Designing a minibinder against a Flavobacterium DHH family phosphoesterase

The target is a DHH family phosphoesterase from Flavobacterium.

Target sequence: MMTTNEIEALKELLASPKKIAIIPHRNPDGDAMGSCLGLYHFLLQKNHEVSVISPNEFPNFLAWLPDAEKVLIFEKETENCTEKLNQADIIFTLDFNALHRVGDFMQATLEKLDKTFVMIDHHQAPDNYSKFTFSDTGYGSTCEMVYHFIHQ

Starting binder sequence: GRMTIREAFKEALENGKLTREEGVEEAKFMPAYAALFPEESLELAKEYEEFLKNNSPEEFVDYIL

Here is the predicted structure of the unmutated complex.
Amino acid sequence: MMTTNEIEALKELLASPKKIAIIPHRNPDGDAMGSCLGLYHFLLQKNHEVSVISPNEFPNFLAWLPDAEKVLIFEKETENCTEKLNQADIIFTLDFNALHRVGDFMQATLEKLDKTFVMIDHHQAPDNYSKFTFSDTGYGSTCEMVYHFIHQ
Amino acid sequence: GRMTIREAFKEALENGKLTREEGVEEAKFMPAYAALFPEESLELAKEYEEFLKNNSPEEFVDYIL
Repeated sequence: MMTTNEIEALKELLASPKKIAIIPHRNPDGDAMGSCLGLYHFLLQKNHEVSVISPNEFPNFLAWLPDAEKVLIFEKETENCTEKLNQADIIFTLDFNALHRVGDFMQATLEKLDKTFVMIDHHQAPDNYSKFTFSDTGYGSTCEMVYHFIHQ
Repeated sequence: GRMTIREAFKEALENGKLTREEGVEEAKFMPAYAALFPEESLELAKEYEEFLKNNSPEEFVDYIL
């Protein structure tokens, strides 16, 4: 749970254009991909430079989602994705609460970064890697949490 | 322009990119998708949410088609 002061700090951070990466867990499902692409659209509208970076390929049946073709695949474009991550001001992690959920290779890359991580997730027992932690098991989906995040 | 989430879902079901079973699982997220994607409206999200309170995901797929 974020305090009022933490929410305001995050709003202030996002008030000017930033380079942002958004990451789902490995083998992302509809909740993971929907939440990532929804946040992507919102942050683009706020003039941020935004990349969605999936650890691996998502199932073909999710390719119908708008802008799914713009998602970068870390294991296929590792150098490009790593450069995006190194340049990022903010890294959002959606639909997971522990860095191991992205797989060993991407986990090692993320652990080397000294970046601001923002967690948005509804699972139990969050790890302690994020500066801003939007974590609540009372929500039925991460998509729902992103909705509330956008409208704060 | 860009397809709306409603148009994309319907087209995917019609052309077989989504099977009916896959569409039924995705239907559960359609209110959230409608609220999150900028080409949609909160009115559409509310419509889908209300529909799914009173109807099954299977019925939702039929409603979209």

All structures and changes in binding described here are computed, and none has been confirmed by experiment.

The first mutant combines Ala8→Tyr, Leu18→Tyr and Phe37→His in the binder, and its predicted affinity declines sharply. In the starting design, Ala8 rests against target Trp64, Leu18 against target Phe61 and Trp64, and Phe37 against target Leu37, His41 and Pro66. The mutant cannot be placed on the target with confidence, so its contacts are unknown. The tyrosines may crowd the area around Trp64, but no single mutation can be blamed. The starting design stays.

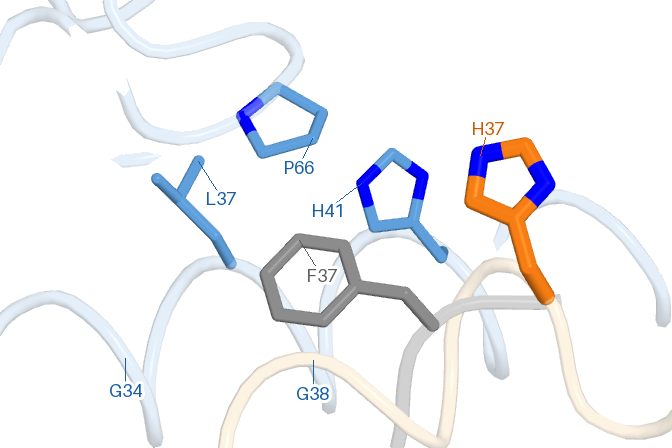
Phe37→His, laid onto the starting design's pose near target Leu37, His41 and Pro66, with the old side chain gray, the new one orange and target residues blue. Only one of the repeated predictions is pictured each time, with dashes for its possible hydrogen bonds; the text follows the consensus of the predictions, so the two can differ.

With Ala35→Phe in place, predicted binding is stronger than for the starting design. Ala35, in the binder's second helix, touches only target Tyr147, whereas phenylalanine also reaches target Glu144. The ring probably covers surface that a methyl group leaves exposed, and it gives Tyr147 an aromatic partner. This becomes the best design so far.

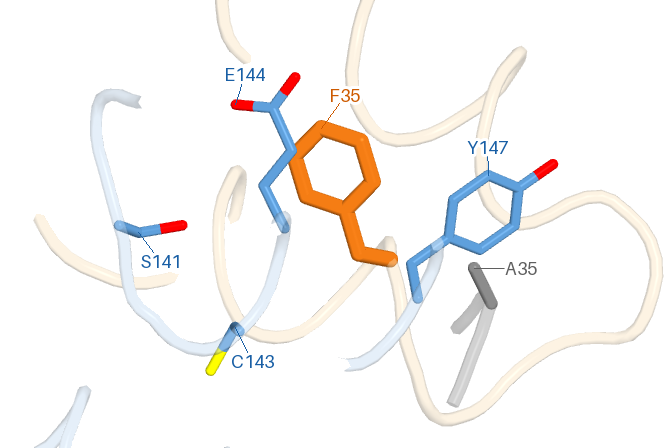
Ala35→Phe beside target Cys143, Glu144 and Tyr147.

The next mutant carries Phe9→Leu, Glu26→Pro and Leu42→Met, which together greatly hurt predicted binding. Leu9 still touches target Trp64, but Pro26 loses the glutamate's hydrogen bond to that residue and its contact with target Phe61. Met42 no longer sits steadily against target Tyr147. Proline lacks a backbone NH and may also distort the second helix, though its share of the loss is unknown. All three are dropped.

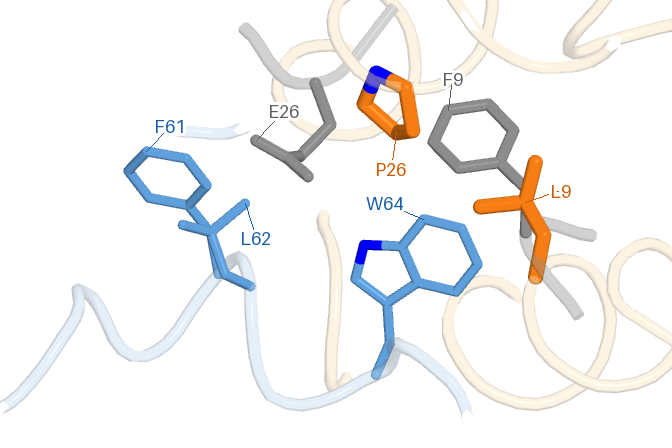
Glu26→Pro and Phe9→Leu near target Phe61 and Trp64.

If Glu26→Gln, Ala32→Thr and Leu36→Ile are built into the second helix, the binder is expected to become a tighter partner. Gln26 keeps the hydrogen bond to target Trp64 while shedding a negative charge, and Thr32 meets target Cys143 as alanine did. Leu36 lay against target Ser35, Gly38, Cys143, Val146 and Tyr147, whereas Ile36 settles on target Gly34. Glycine leaves the helix backbone exposed, which may suit a side chain that branches close to its own backbone. This mutant cannot apportion the gain, and all three mutations are carried forward.

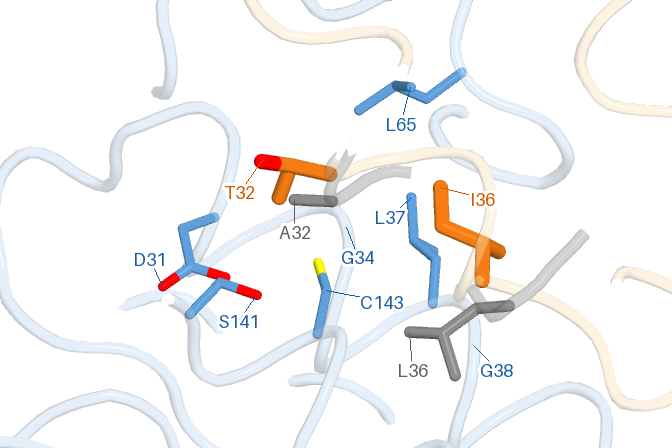
Leu36→Ile and Ala32→Thr near target Gly34, Gly38 and Cys143.

The Phe37→Ser mutant is predicted to perform far better than the best design so far. Phe37, in a binder loop, lay against target His41 and Pro66, while serine makes no lasting contact. Meanwhile, binder Arg2 gains a hydrogen bond to the backbone of target Leu37. A plausible reading is that the ring obstructed a better arrangement, so a residue that touches the target is not necessarily helping. Ser37 is kept.

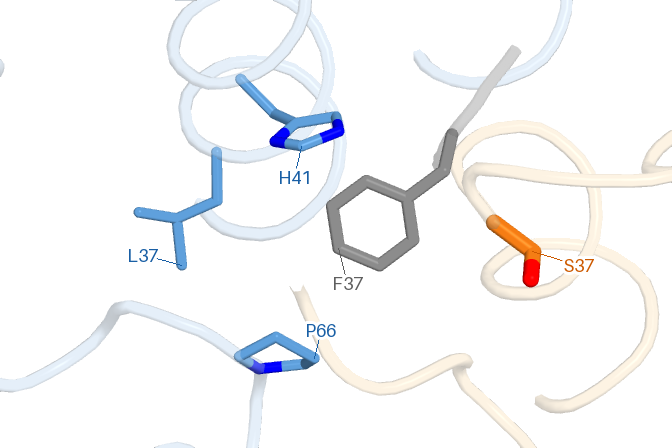
Phe37→Ser near target Leu37, His41 and Pro66.

With Arg2→Tyr, Phe9→Tyr and Phe35→Met together, predicted binding deteriorates badly. Tyr9 and Met35 keep the target partners of the residues they replace. Tyr2 still touches target His41, but gives up arginine's salt bridge to Asp67, hydrogen bond to the Leu37 backbone and contact with Pro66. Losing a positive charge beside an aspartate is a likely cost, although the other mutations may contribute. None is kept.

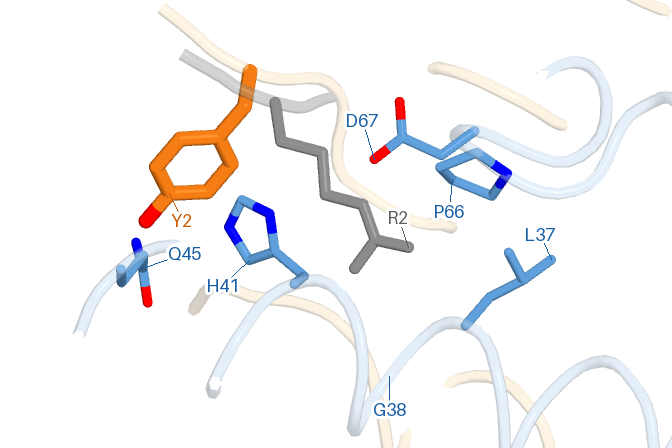
Arg2→Tyr near target Leu37, His41, Pro66 and Asp67.

For the Ile36→Leu mutant, predicted affinity declines. Isoleucine now lies against target Gly34, Gly38 and Cys143, and leucine misses Gly38. The two side chains are isomers, so the difference probably lies in how their shapes fit this surface. This reversal isolates one of the earlier combined mutations and supports keeping Ile36.

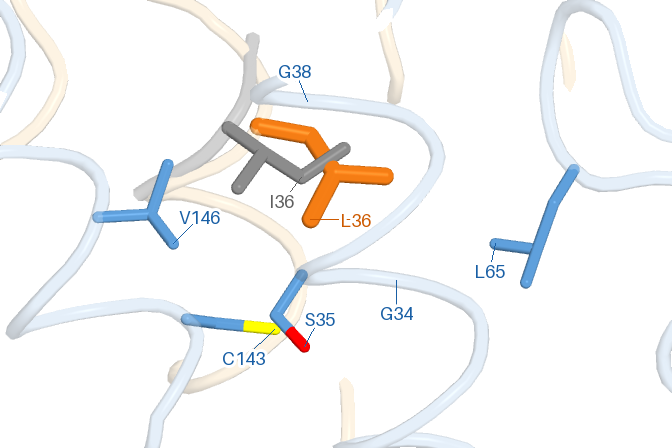
Ile36→Leu beside target Gly34, Gly38 and Cys143.

With Lys17→Leu in place, predicted binding is about the same as for the best design so far. Both side chains reach target Trp64 from a binder loop. Lysine's hydrocarbon stem can lie against a ring much as leucine does, which suggests that its charge matters little here. Lys17 stays.

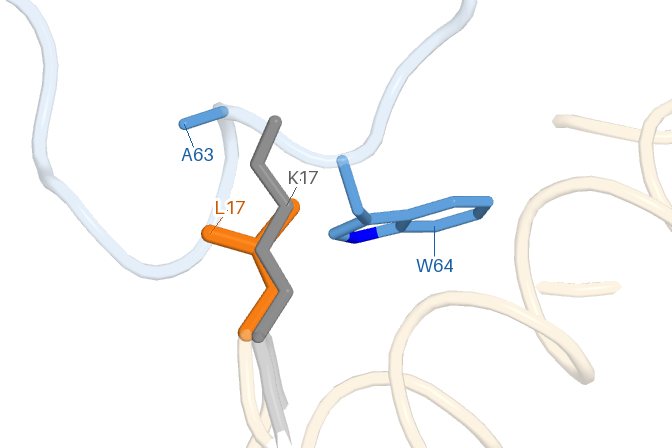
Lys17→Leu beside target Ala63 and Trp64.

Ala8→Met, in the binder's first helix, hurts predicted binding. Methionine touches target Trp64 and Pro66 just as alanine does, but binder Arg2 loses its hold on target Pro66 and the Leu37 backbone. The longer side chain may nudge the start of the binder out of place. Ala8 is retained.

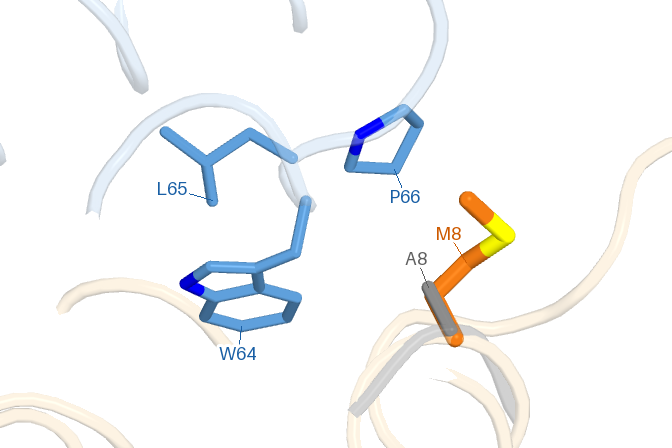
Ala8→Met near target Trp64, Leu65 and Pro66.

If Phe9→His is introduced, the binder is expected to be a looser partner. Either ring meets target Trp64, so the contacts alone do not explain the loss. Histidine is smaller and more polar, and may make a poorer cover for the tryptophan. Phe9 stays.

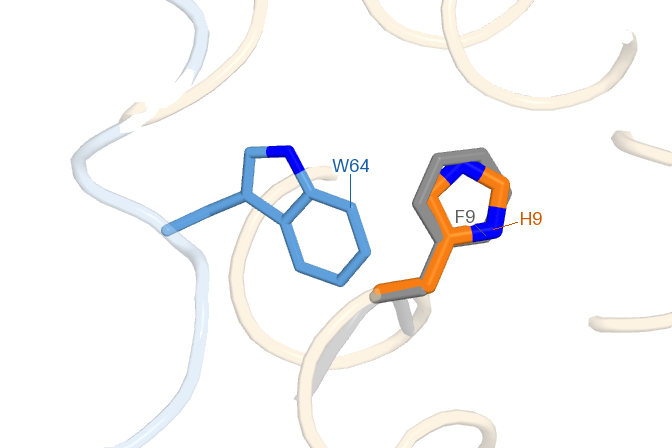
Phe9→His beside target Trp64.

The Met30→Tyr mutant is predicted to perform worse than the best design so far. Met30 reaches from the second helix to target Trp64, while tyrosine finds no stable contact with the target. A flexible chain can presumably bend into a space that a rigid ring cannot enter. Met30 is retained.

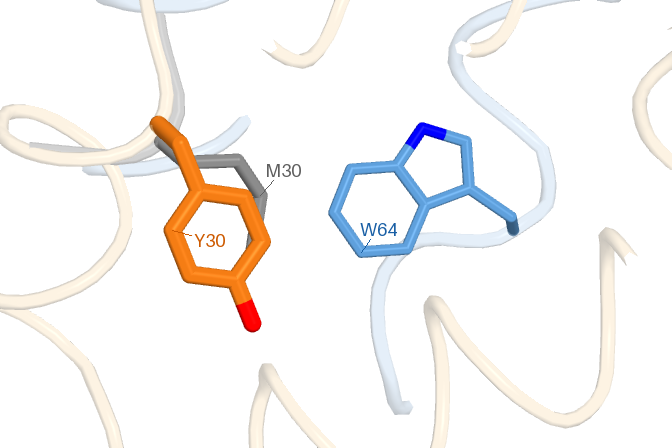
Met30→Tyr near target Trp64.

With Ile36→Phe, predicted binding deteriorates sharply. The ring still touches target Gly34 and Gly38, but leaves Cys143 and extends toward Leu37 and Pro66. It seems too large for the spot that isoleucine fills, and its new neighbors do not compensate. The mutation is dropped.

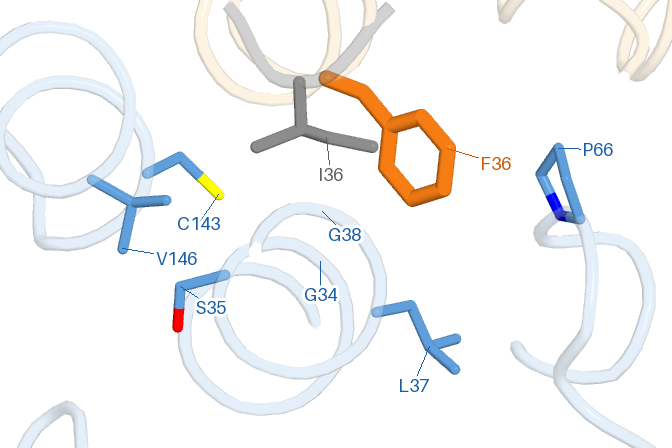
Ile36→Phe among target Gly34, Leu37, Gly38, Pro66 and Cys143.

For the mutant combining Gln26→Ala, Phe35→Lys and Leu42→Phe, predicted affinity falls steeply. Ala26 cannot hydrogen bond to target Trp64 and only grazes it. Lys35 loses target Cys143 and hardly reaches Glu144 or Tyr147, forming no salt bridge despite the nearby glutamate. Phe42 stays against target Tyr147, as leucine did. The weakened contacts at 26 and 35 are plausible causes, but cannot be separated. None of the three is kept.

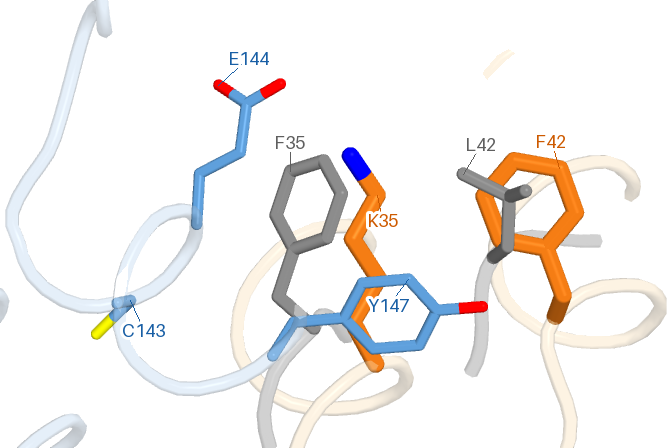
Phe35→Lys and Leu42→Phe near target Cys143, Glu144 and Tyr147.

With Arg2→Tyr, Ala8→Ser and Ile36→Tyr in place, predicted binding is far weaker than for the best design so far. Ser8 adds a hydrogen bond to the backbone of target Trp64, and Tyr36 bonds to target His41 and the Pro66 backbone. However, Tyr36 leaves target Cys143, and Tyr2 loses the salt bridge to target Asp67. New hydrogen bonds replace bonds to water, so they may return too little to cover such losses. The set is discarded.

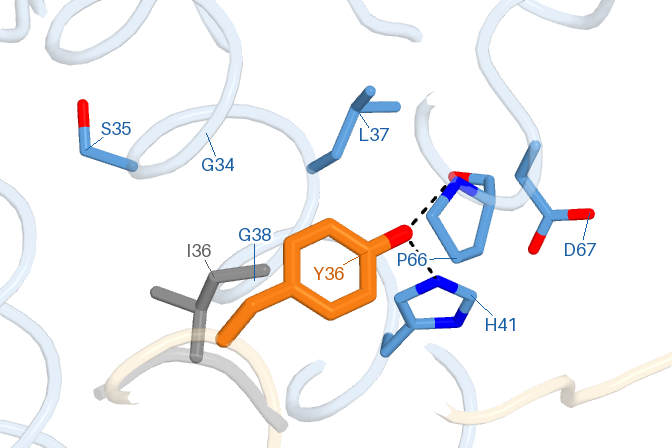
Ile36→Tyr near target Gly34, Gly38, His41 and Pro66.

Ser41→Val, in the binder's third helix, greatly hurts predicted binding. Valine touches target Tyr147 as serine does, but neighboring Leu42 loses that contact. Farther away, binder Arg2 loses its hydrogen bond to target Leu37, while Lys17 gains one to the backbone of target Ala63. These scattered changes suggest that the branched side chain shifts the binder's seating. Ser41 stays.

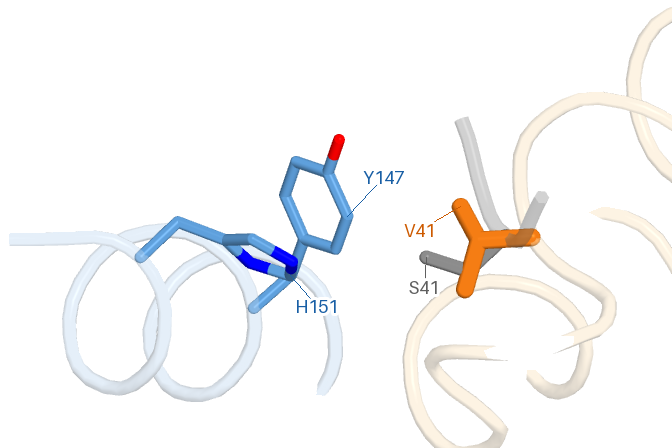
Ser41→Val beside target Tyr147 and His151.

If Gln26→Glu, Met30→Leu and Thr32→Ala are introduced together, the binder is expected to be a much looser partner. Glu26 keeps the hydrogen bond to target Trp64 and also touches Phe61. Leu30, though, only brushes Trp64, and Ala32 scarcely reaches target Cys143. Poorer packing by these shorter side chains could explain the loss, as could the restored charge. All three are dropped.

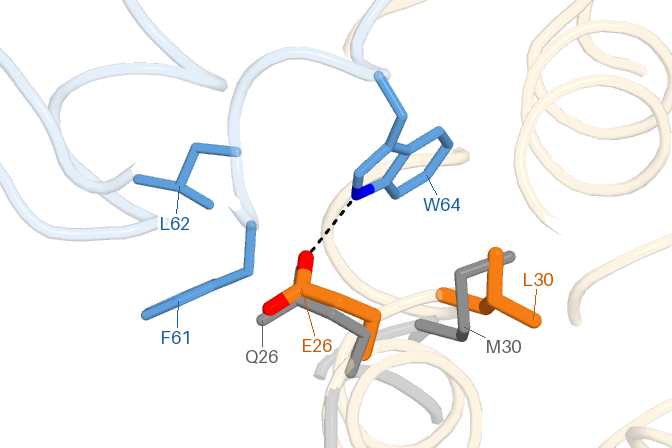
Gln26→Glu and Met30→Leu near target Phe61 and Trp64.

The Pro38→Arg mutant is predicted to perform worse than the best design so far. Both residues touch target His41, so the contacts offer no clear explanation. Proline may help by stiffening the loop before the binder's third helix. Pro38 is retained.

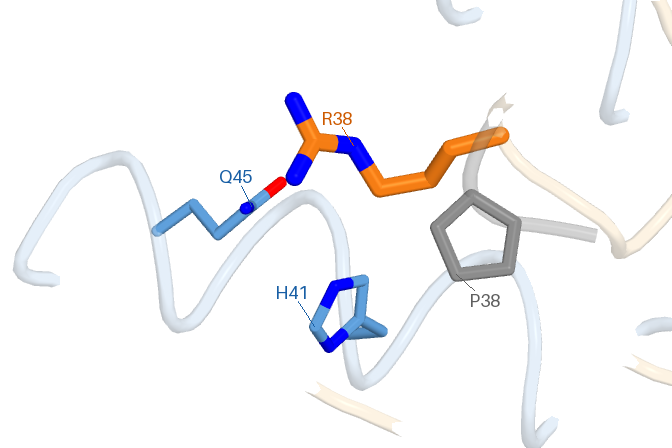
Pro38→Arg near target His41 and Gln45.

With Arg2→Gln, Thr32→Ile and Ile36→Trp together, predicted binding deteriorates severely. Gln2 keeps only the contact with target His41, while Ile32 extends beyond target Cys143 to Asp31 and Ser141. Trp36 hydrogen bonds to the backbone of target Leu37 but abandons Gly34 and Cys143, and binder Gln26 loses its hold on target Trp64. The result fits the earlier losses with aromatic residues at 36, though the missing Arg2 salt bridge may matter as much. None is carried forward.

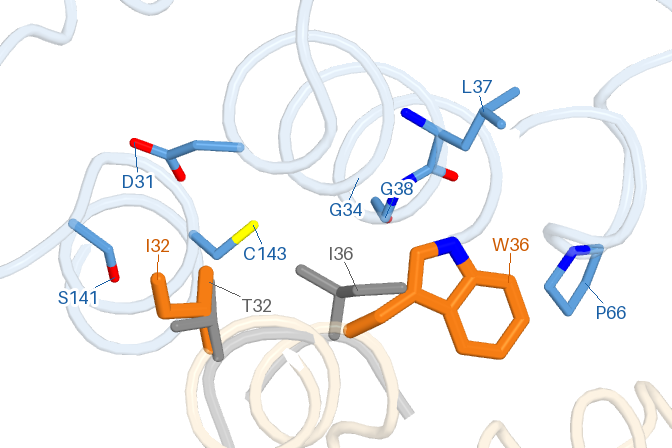
Ile36→Trp and Thr32→Ile near target Asp31, Gly34, Leu37 and Cys143.

The best design overall carries Glu26→Gln, Ala32→Thr, Ala35→Phe, Leu36→Ile and Phe37→Ser. It is predicted to bind far better than the starting design, with a confidently modelled interface.

Final binder sequence: GRMTIREAFKEALENGKLTREEGVEQAKFMPTYAFISPEESLELAKEYEEFLKNNSPEEFVDYIL

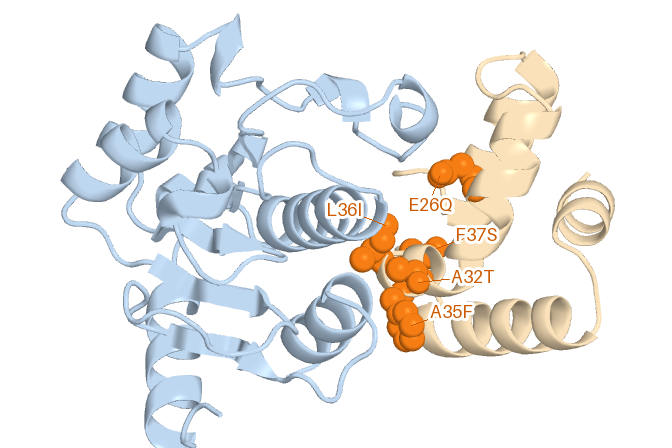
The final complex, with the target pale blue, the binder pale orange and the side chains that differ from the start as orange spheres.

For this target, the predictions favor a close, largely nonpolar wrap around its Trp64. On the binder, that means a small residue at 8, phenylalanine at 9, flexible methionine at 30 and a hydrogen bonding partner such as glutamine at 26, while 17 tolerates lysine or leucine. Against target Gly34, Gly38 and Cys143, they favor compact, branched isoleucine at binder position 36, and against target Glu144 and Tyr147, phenylalanine at 35. Serine is preferred at binder positions 37 and 41, and proline at 38. Arg2, which pairs with target Asp67, and Thr32, beside target Cys143, look worth keeping, although neither was changed alone.

The predictions disfavor aromatic rings at binder positions 30, 36 and 37, added bulk at 8 and 41, and polar histidine at 9. Throughout, they favor side chains that fit the available space over those that merely touch more of the target.